Designing a nanobody against a Sulfuracidifex UPF0033 domain-containing protein

Target sequence: MEEMDLTSLECPGPFMKVATKLMTEKNLELRVMFKDARCRSMILDAAKLIKCEILEDKNENGIFVIAIKKNGSVEDGSQKDIKLGGC

Starting nanobody: QVQLQESGGGLVQPGGSLRLSCAASGFTSEIKLIRWYRQAPGEEREFVAFIFIKYGLPNYADSVKGRFTISRDNGKNTLYLQMNSLKPEDTAVYFCVAAAPGRPASWGQGTQVTVSS

Modelled complex:
Amino acid sequence: MEEMDLTSLECPGPFMKVATKLMTEKNLELRVMFKDARCRSMILDAAKLIKCEILEDKNENGIFVIAIKKNGSVEDGSQKDIKLGGC
Amino acid sequence: QVQLQESGGGLVQPGGSLRLSCAASGFTSEIKLIRWYRQAPGEEREFVAFIFIKYGLPNYADSVKGRFTISRDNGKNTLYLQMNSLKPEDTAVYFCVAAAPGRPASWGQGTQVTVSS
Repeated sequence: MEEMDLTSLECPGPFMKVATKLMTEKNLELRVMFKDARCRSMILDAAKLIKCEILEDKNENGIFVIAIKKNGSVEDGSQKDIKLGGC
Repeated sequence: QVQLQESGGGLVQPGGSLRLSCAASGFTSEIKLIRWYRQAPGEEREFVAFIFIKYGLPNYADSVKGRFTISRDNGKNTLYLQMNSLKPEDTAVYFCVAAAPGRPASWGQGTQVTVSS
């Protein structure tokens, strides 16, 4: 599992870094730490929209911890090559 | 389901510019995230850029940052990808992708961009 300590960044910094990484990588297990509740909402929105799995979502003494899992190139559903390329 | 149509691809010399369009129809008010991806022959699909509609926040892959810019028209039904300082490495089919809560992602058919002398 990859870890990112983003507690020194202000919102939307943690959200932008997490969202970009989730969209860049096909397979990822990522654990992120940050301090701003607004970024928690934004990160969860992004993860849900691209069908990532949330493994952890907690607050430890004012530090938010979210763990996210992304599996495979087909997370977005309908895919031209999948439908046309066939079996 | 959201339907997407890309346009604006073509052949351009290195250093040139193109503007891609992504026109959306159907259920467009539910779209929360629009992404651009590209795929070169024999390669895996690569992230290019995104914009979250709710927050108005775009970001870009490192390979295109500073050269590509997302914008929207006033009607909000068309998203643009302005591509400047194009390089041969940018040659690919470019896809726009829309995401809405509770729906499968919608992909356009793709538009070919070729950067070659």

The site is largely helical. One stretch of the target presents F15, M16, A19, T20, M23 and T24, and another presents M42, D45, A46, K48 and L49. Loops add P12, K26, K51 and E75 to G77. Residues are numbered sequentially along each chain, without an antibody numbering scheme.

All structures and binding outcomes here are computed predictions, not measurements. Every mutation is in the nanobody, and each mutant is compared with the parent sequence, the best design up to that point.

1. What does R to K at position 103 do? This CDR3 arginine makes a backbone hydrogen bond with target K51. Predicted affinity is essentially unchanged, and the parent sequence stays. Lysine keeps the bond, as might be expected of a contact made through the backbone.

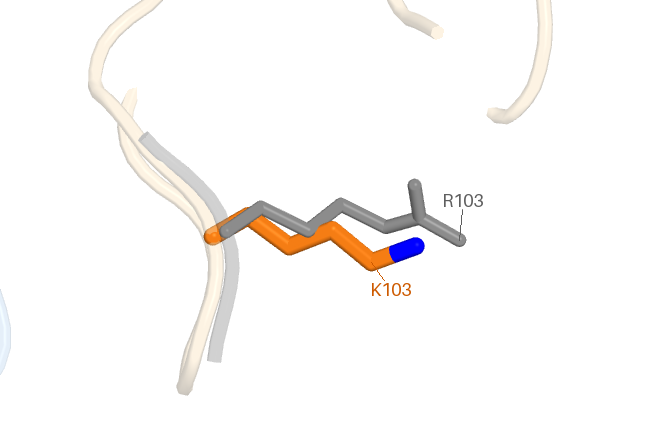
R to K at position 103, with no target residue near enough to draw; close-ups show the old side chain in gray, the new in orange and target residues in blue. Only one of the repeated predictions is pictured each time, with dashes for its possible hydrogen bonds; the text counts only contacts that most of the models share.

2. How does a mutant with R to K at position 35 and A to V at position 105 fare? R35, in CDR1, rests against target M23 and forms a salt bridge with target D76, while A105 has no lasting target contact. The pair is predicted to impair binding severely and is dropped. The mutant cannot be placed reliably on the target. Lysine keeps the charge but may lack the reach and hydrogen-bonding pattern of arginine, although the valine could also be responsible.

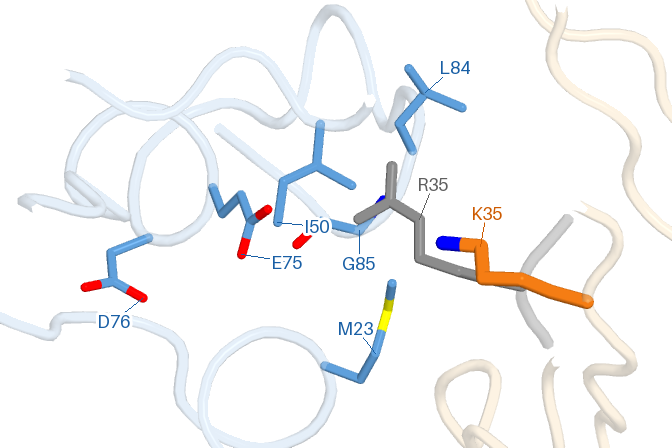
R to K at position 35, with target M23, I50, E75 and D76.

3. What follows from P to K at position 104? This CDR3 proline makes no steady contact with the target. The mutant ranks about level with the parent sequence, which is kept. Lysine finds no partner either, so its charge probably has little to act on. A new contact between nanobody F95 and target L84 brings no evident benefit.

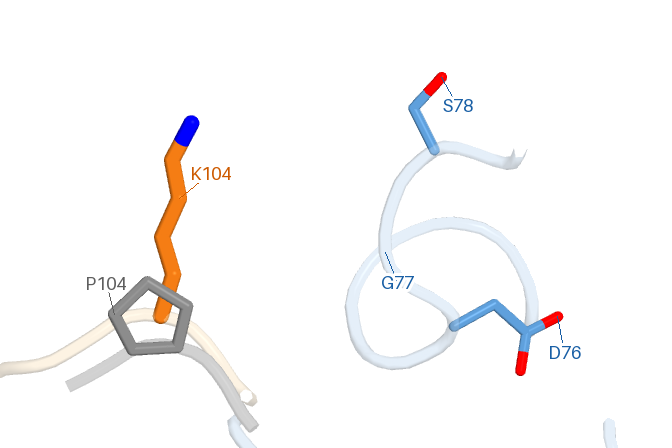
P to K at position 104, with target D76, G77 and S78.

4. What is the effect of F to T at position 50? The CDR2 ring lies across target M16, A19, T20 and M23. Predicted affinity decreases, so phenylalanine stays. Of those partners, threonine reaches only M23. It is probably too small to cover this mostly nonpolar helix face, and a new contact between nanobody W107 and target I82 does not compensate.

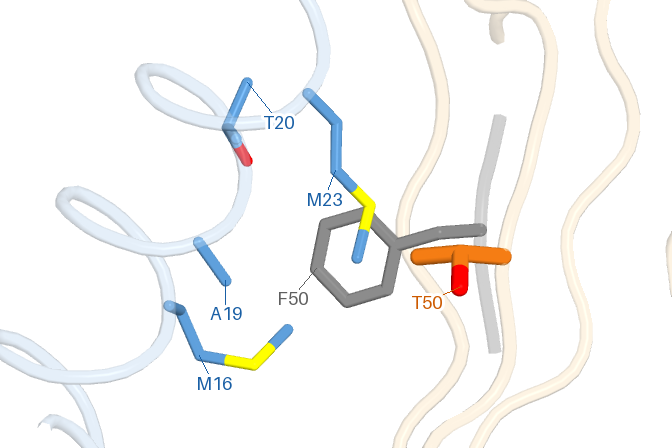
F to T at position 50, with target M16, A19, T20 and M23.

5. What happens with N to I at position 59, A to K at position 99 and P to M at position 101? N59, in CDR2, touches target M16 and hydrogen-bonds to target T20. A99 and P101, in CDR3, both meet target L49. The combination is computed to be unfavorable and is set aside. I59 still touches M16 and T20 but cannot make the hydrogen bond. K99 and M101 retain L49, and salt bridges form from K99 to target E75 and from nanobody K54 to target D45. However, nanobody L33 leaves target M23 and L49. The lost bond and nonpolar contacts may outweigh the new charge pairs.

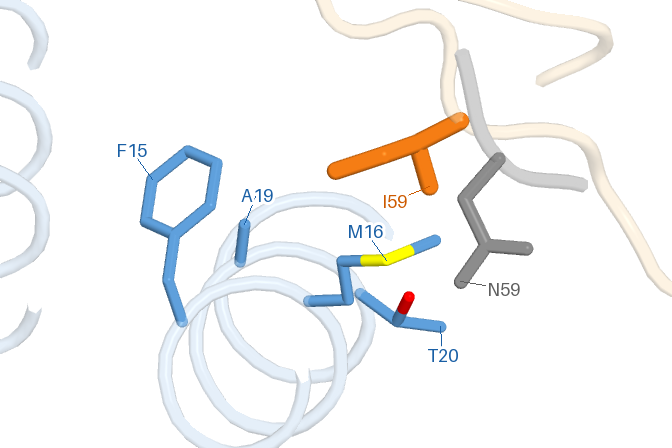
N to I at position 59, with target F15, M16, A19 and T20.

6. What comes of K to M at position 32, R to V at position 35 and N to H at position 59? K32, in CDR1, leans on target L49. R35 meets target M23 and D76, and N59 meets target M16 and T20. The mutant ranks far lower and is discarded. Its modelled position is too uncertain to show contacts. Valine cannot form the salt bridge that R35 makes, a plausible cause that cannot be separated from the other mutations.

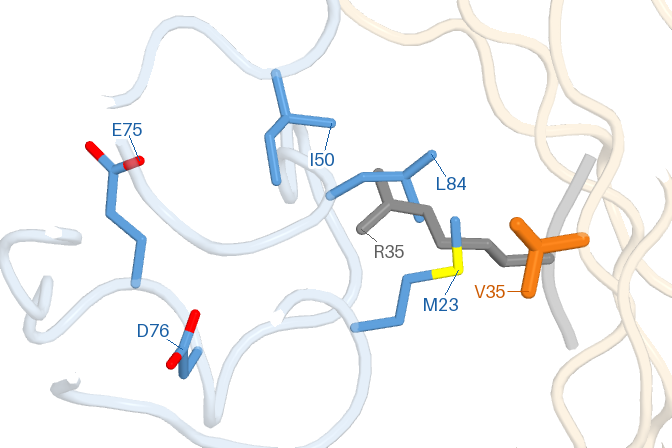
R to V at position 35, with target M23, I50, E75 and D76.

7. How do N to S at position 59, V to F at position 97 and A to N at position 105 act together? N59 contacts target M16 and T20, while V97 and A105 in CDR3 have no steady partners. These mutations are predicted to impair binding, and the parent sequence stands. S59 keeps the hydrogen bond to T20 but loses M16. F97 reaches target L84, and N105 grazes target L49 and K51. Nanobody A99 leaves L49, so added contacts at the edge may come at the expense of those on the helices.

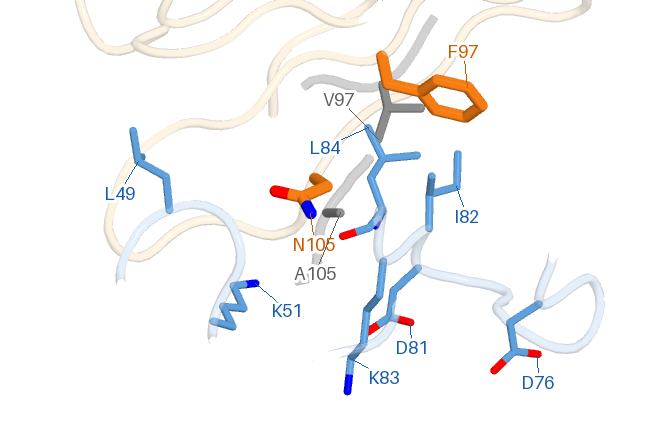
A to N at position 105 and V to F at position 97, with target L49, K51, D76 and L84.

8. What about I to M at position 34, F to Y at position 52 and A to S at position 99? I34, in CDR1, has no steady target contact. F52, in CDR2, sits among target F15, M23, A46 and L49, and A99 touches L49. Predicted affinity increases, and this mutant becomes the parent sequence. M34 still has no partner, S99 keeps L49, and Y52 retains only F15. Target F15 also gains nanobody F50 as a neighbor and loses Y55. These contacts do not explain the gain.

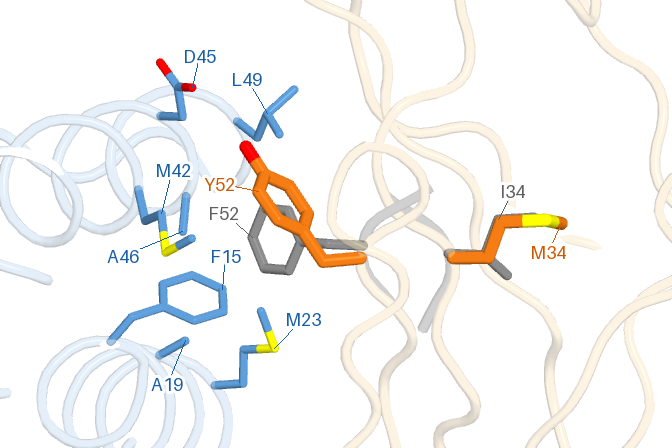
F to Y at position 52 and I to M at position 34, with target F15, M23, A46 and L49.

9. Where do Y to F at position 52 and P to F at position 101 lead? Y52 touches target F15, and P101 touches target L49. The pair is predicted to improve binding and is carried forward, along with M34 and S99. The restored F52 meets target F15, A19, M23, A46 and L49, while F101 spreads over target D45, K48 and L49. The nonpolar patch may suit a ring without a hydroxyl, and F101 covers more helix than proline does. Either or both could account for the gain.

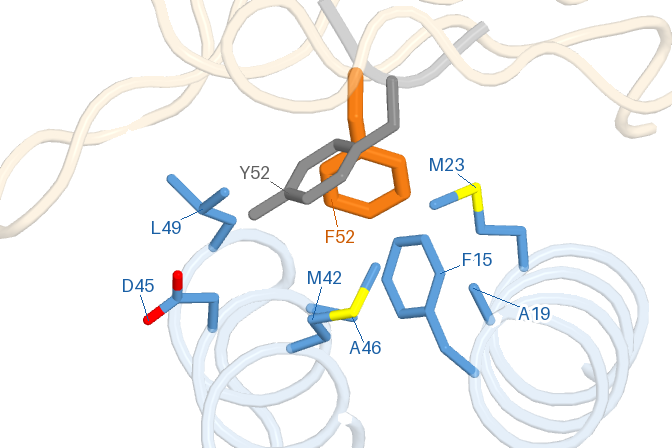
Y to F at position 52, with target F15, A19, M23, A46 and L49.

10. What results from R to Q at position 35 and R to K at position 103? In this parent sequence, R35 touches target M23 and forms its salt bridge with target E75. R103 has its backbone bond to target K51. The mutant ranks lower and is not kept. Q35 loses the salt bridge and only brushes M23, and K103 only brushes K51. Since K103 alone is neutral in the starting design, the shorter, uncharged Q35 is the likelier cause.

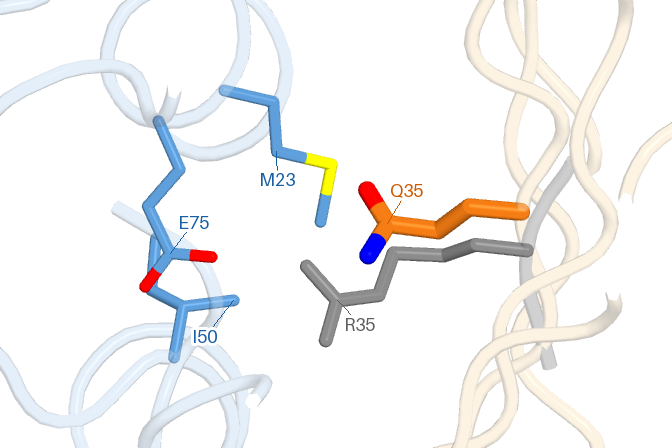
R to Q at position 35, with target M23, I50 and E75.

11. Does I to L at position 53 matter? This CDR2 residue has no lasting contact with the target. Predicted binding hardly moves, so isoleucine remains. Leucine makes no contact either, and the exchange of similar side chains seems tolerated, even though nanobody F50 loses target M16 and Y55 loses target F15.

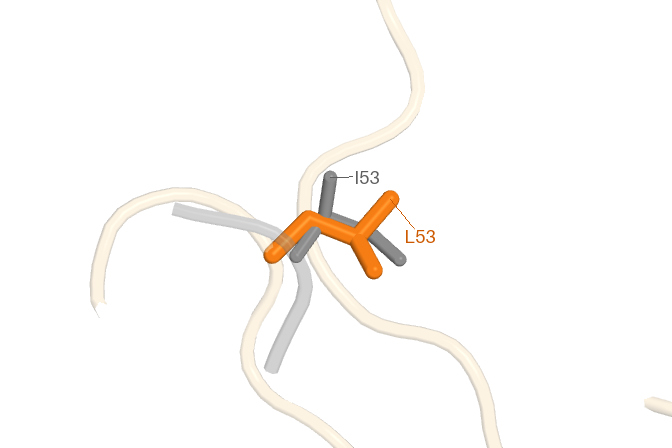
I to L at position 53, with no target residue near enough to draw.

12. How does the design respond to F to N at position 52, P to I at position 58 and S to E at position 99? F52 covers the patch from target F15 to L49, P58 in CDR2 grazes target M16, and S99 touches target L49. The set is computed to be strongly unfavorable and is dropped. No dependable binding arrangement emerges. A small polar residue at 52 probably leaves the nonpolar patch uncovered, though the other mutations may contribute.

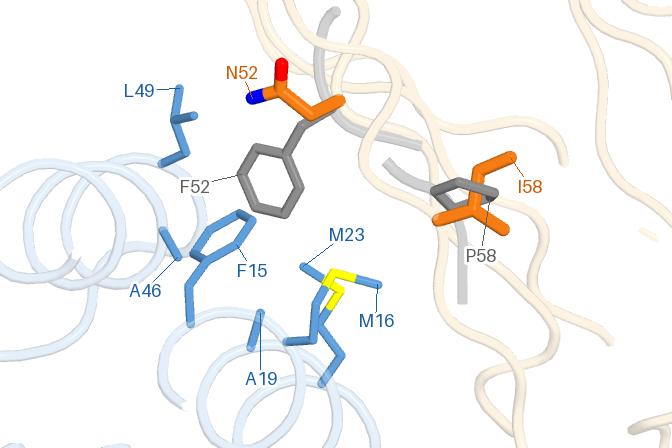
F to N at position 52 and P to I at position 58, with the mutant laid onto the parent's pose beside target F15, M16, M23 and L49.

13. What do Y to F at position 55, L to W at position 57 and N to V at position 59 do to CDR2? Y55 touches target F15 and M42 and hydrogen-bonds to target D45. L57 meets target P12, F15 and M16, and N59 touches M16 and bonds to target T20. Predicted affinity decreases sharply, leaving the parent sequence in place. F55 keeps only M42 and V59 only T20, with both hydrogen bonds gone. W57 adds M42, but nanobody F50 loses M16 and T20, and R35 loses target M23. The missing bonds, or crowding by tryptophan, could explain the fall.

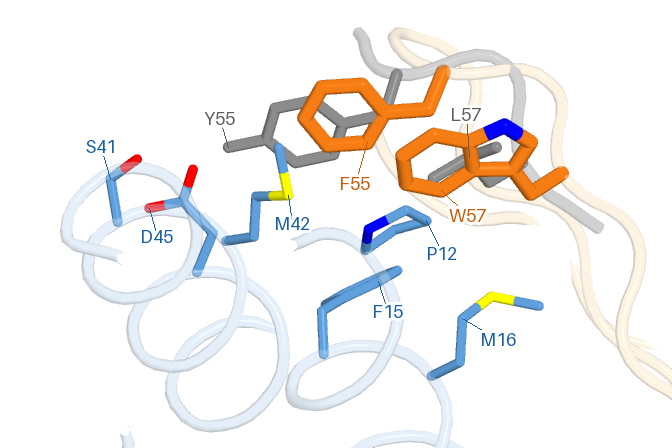
L to W at position 57 and Y to F at position 55, with target P12, F15, M16, M42 and D45.

14. What changes with F to Y at position 50 and F to Y at position 101? F50 lies on target M16, A19, T20 and M23, and F101 on target D45, K48 and L49. The mutant ranks about the same, so both phenylalanines stay. The rings keep most of their contacts. Y50 hydrogen-bonds to T20 and the M16 backbone, and Y101 to D45, while nanobody F47 loses target T24 and L57 loses M16. The new bonds may merely repay those losses and the cost of taking hydroxyls out of water.

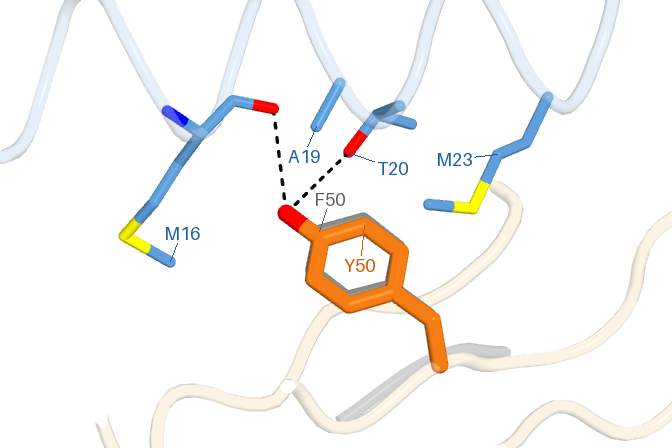
F to Y at position 50, with target M16, A19, T20 and M23.

15. How does P to S at position 58 play out? The proline only skims target M16. This mutation is computed to be favorable and joins the parent sequence. Serine skims M16 too, so its own contact explains little. Nearby, nanobody K54 gains a salt bridge with target D45, F50 trades M16 for target F15, and F52 trades target A19 and M23 for D45. A more flexible backbone may let CDR2 settle differently.

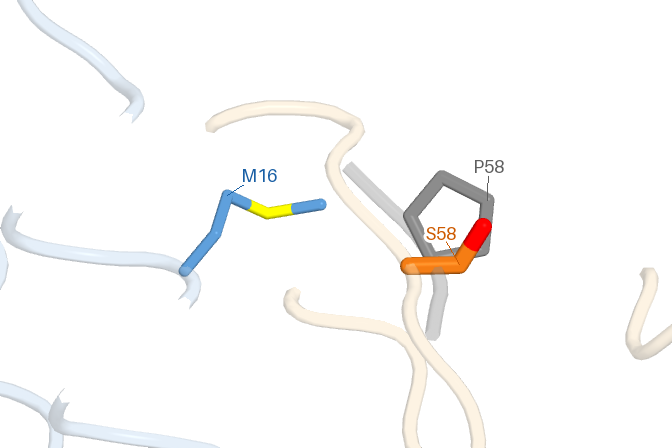
P to S at position 58, with target M16.

16. What does P to F at position 104 bring? The proline now lightly touches target K51. Predicted affinity holds steady, and the mutation is not adopted. F104 reaches target K83, while nanobody R45 loses its backbone bond to target K26 and W107 loses target G77. This looks like an even exchange at the edge of the site.

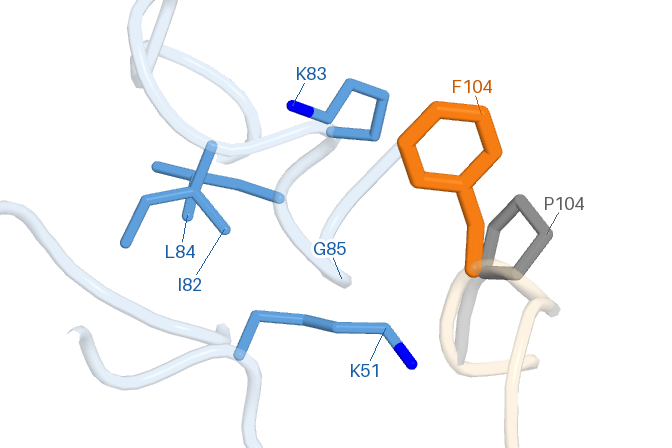
P to F at position 104, with target K51, I82, K83 and L84.

The best design overall is mutant 15, which carries M34, S58, S99 and F101. It ranks far higher than the start in predicted binding, and its interface is modelled with confidence.

Final nanobody: QVQLQESGGGLVQPGGSLRLSCAASGFTSEIKLMRWYRQAPGEEREFVAFIFIKYGLSNYADSVKGRFTISRDNGKNTLYLQMNSLKPEDTAVYFCVASAFGRPASWGQGTQVTVSS

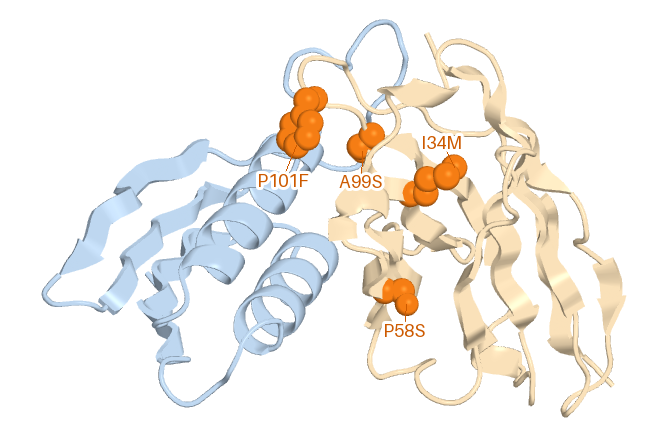
The final complex, with the target pale blue, the nanobody pale orange and side chains that differ from the start as orange spheres.

What does this target want from a binder? The predictions favor nonpolar cover for target F15, M16, A19, M23, A46 and L49, supplied by nanobody L33, F47, F50, F52 and L57. They favor an aromatic ring at 50 and phenylalanine at 52, although tyrosine there appears in an improved mutant. A ring at 101, lying over target D45, K48 and L49, also fits. Serine at 58 is the only mutation predicted to help on its own, while M34 and S99 are supported only as part of a group.

Around this core, the predictions favor keeping the polar links from nanobody Y55 and K54 to target D45 and from N59 to target T20. They also favor arginine at 35, near target M23 and the acidic loop, even though its salt bridge is absent from the final model. Every mutant that replaces R35 or N59 ranks lower, always with other mutations present. The changes to avoid are small polar residues at 50 and probably 52, and exchanging the hydrogen-bonding side chains of CDR2 for nonpolar ones. The single substitutions tried at 53, 103 and 104 make little predicted difference.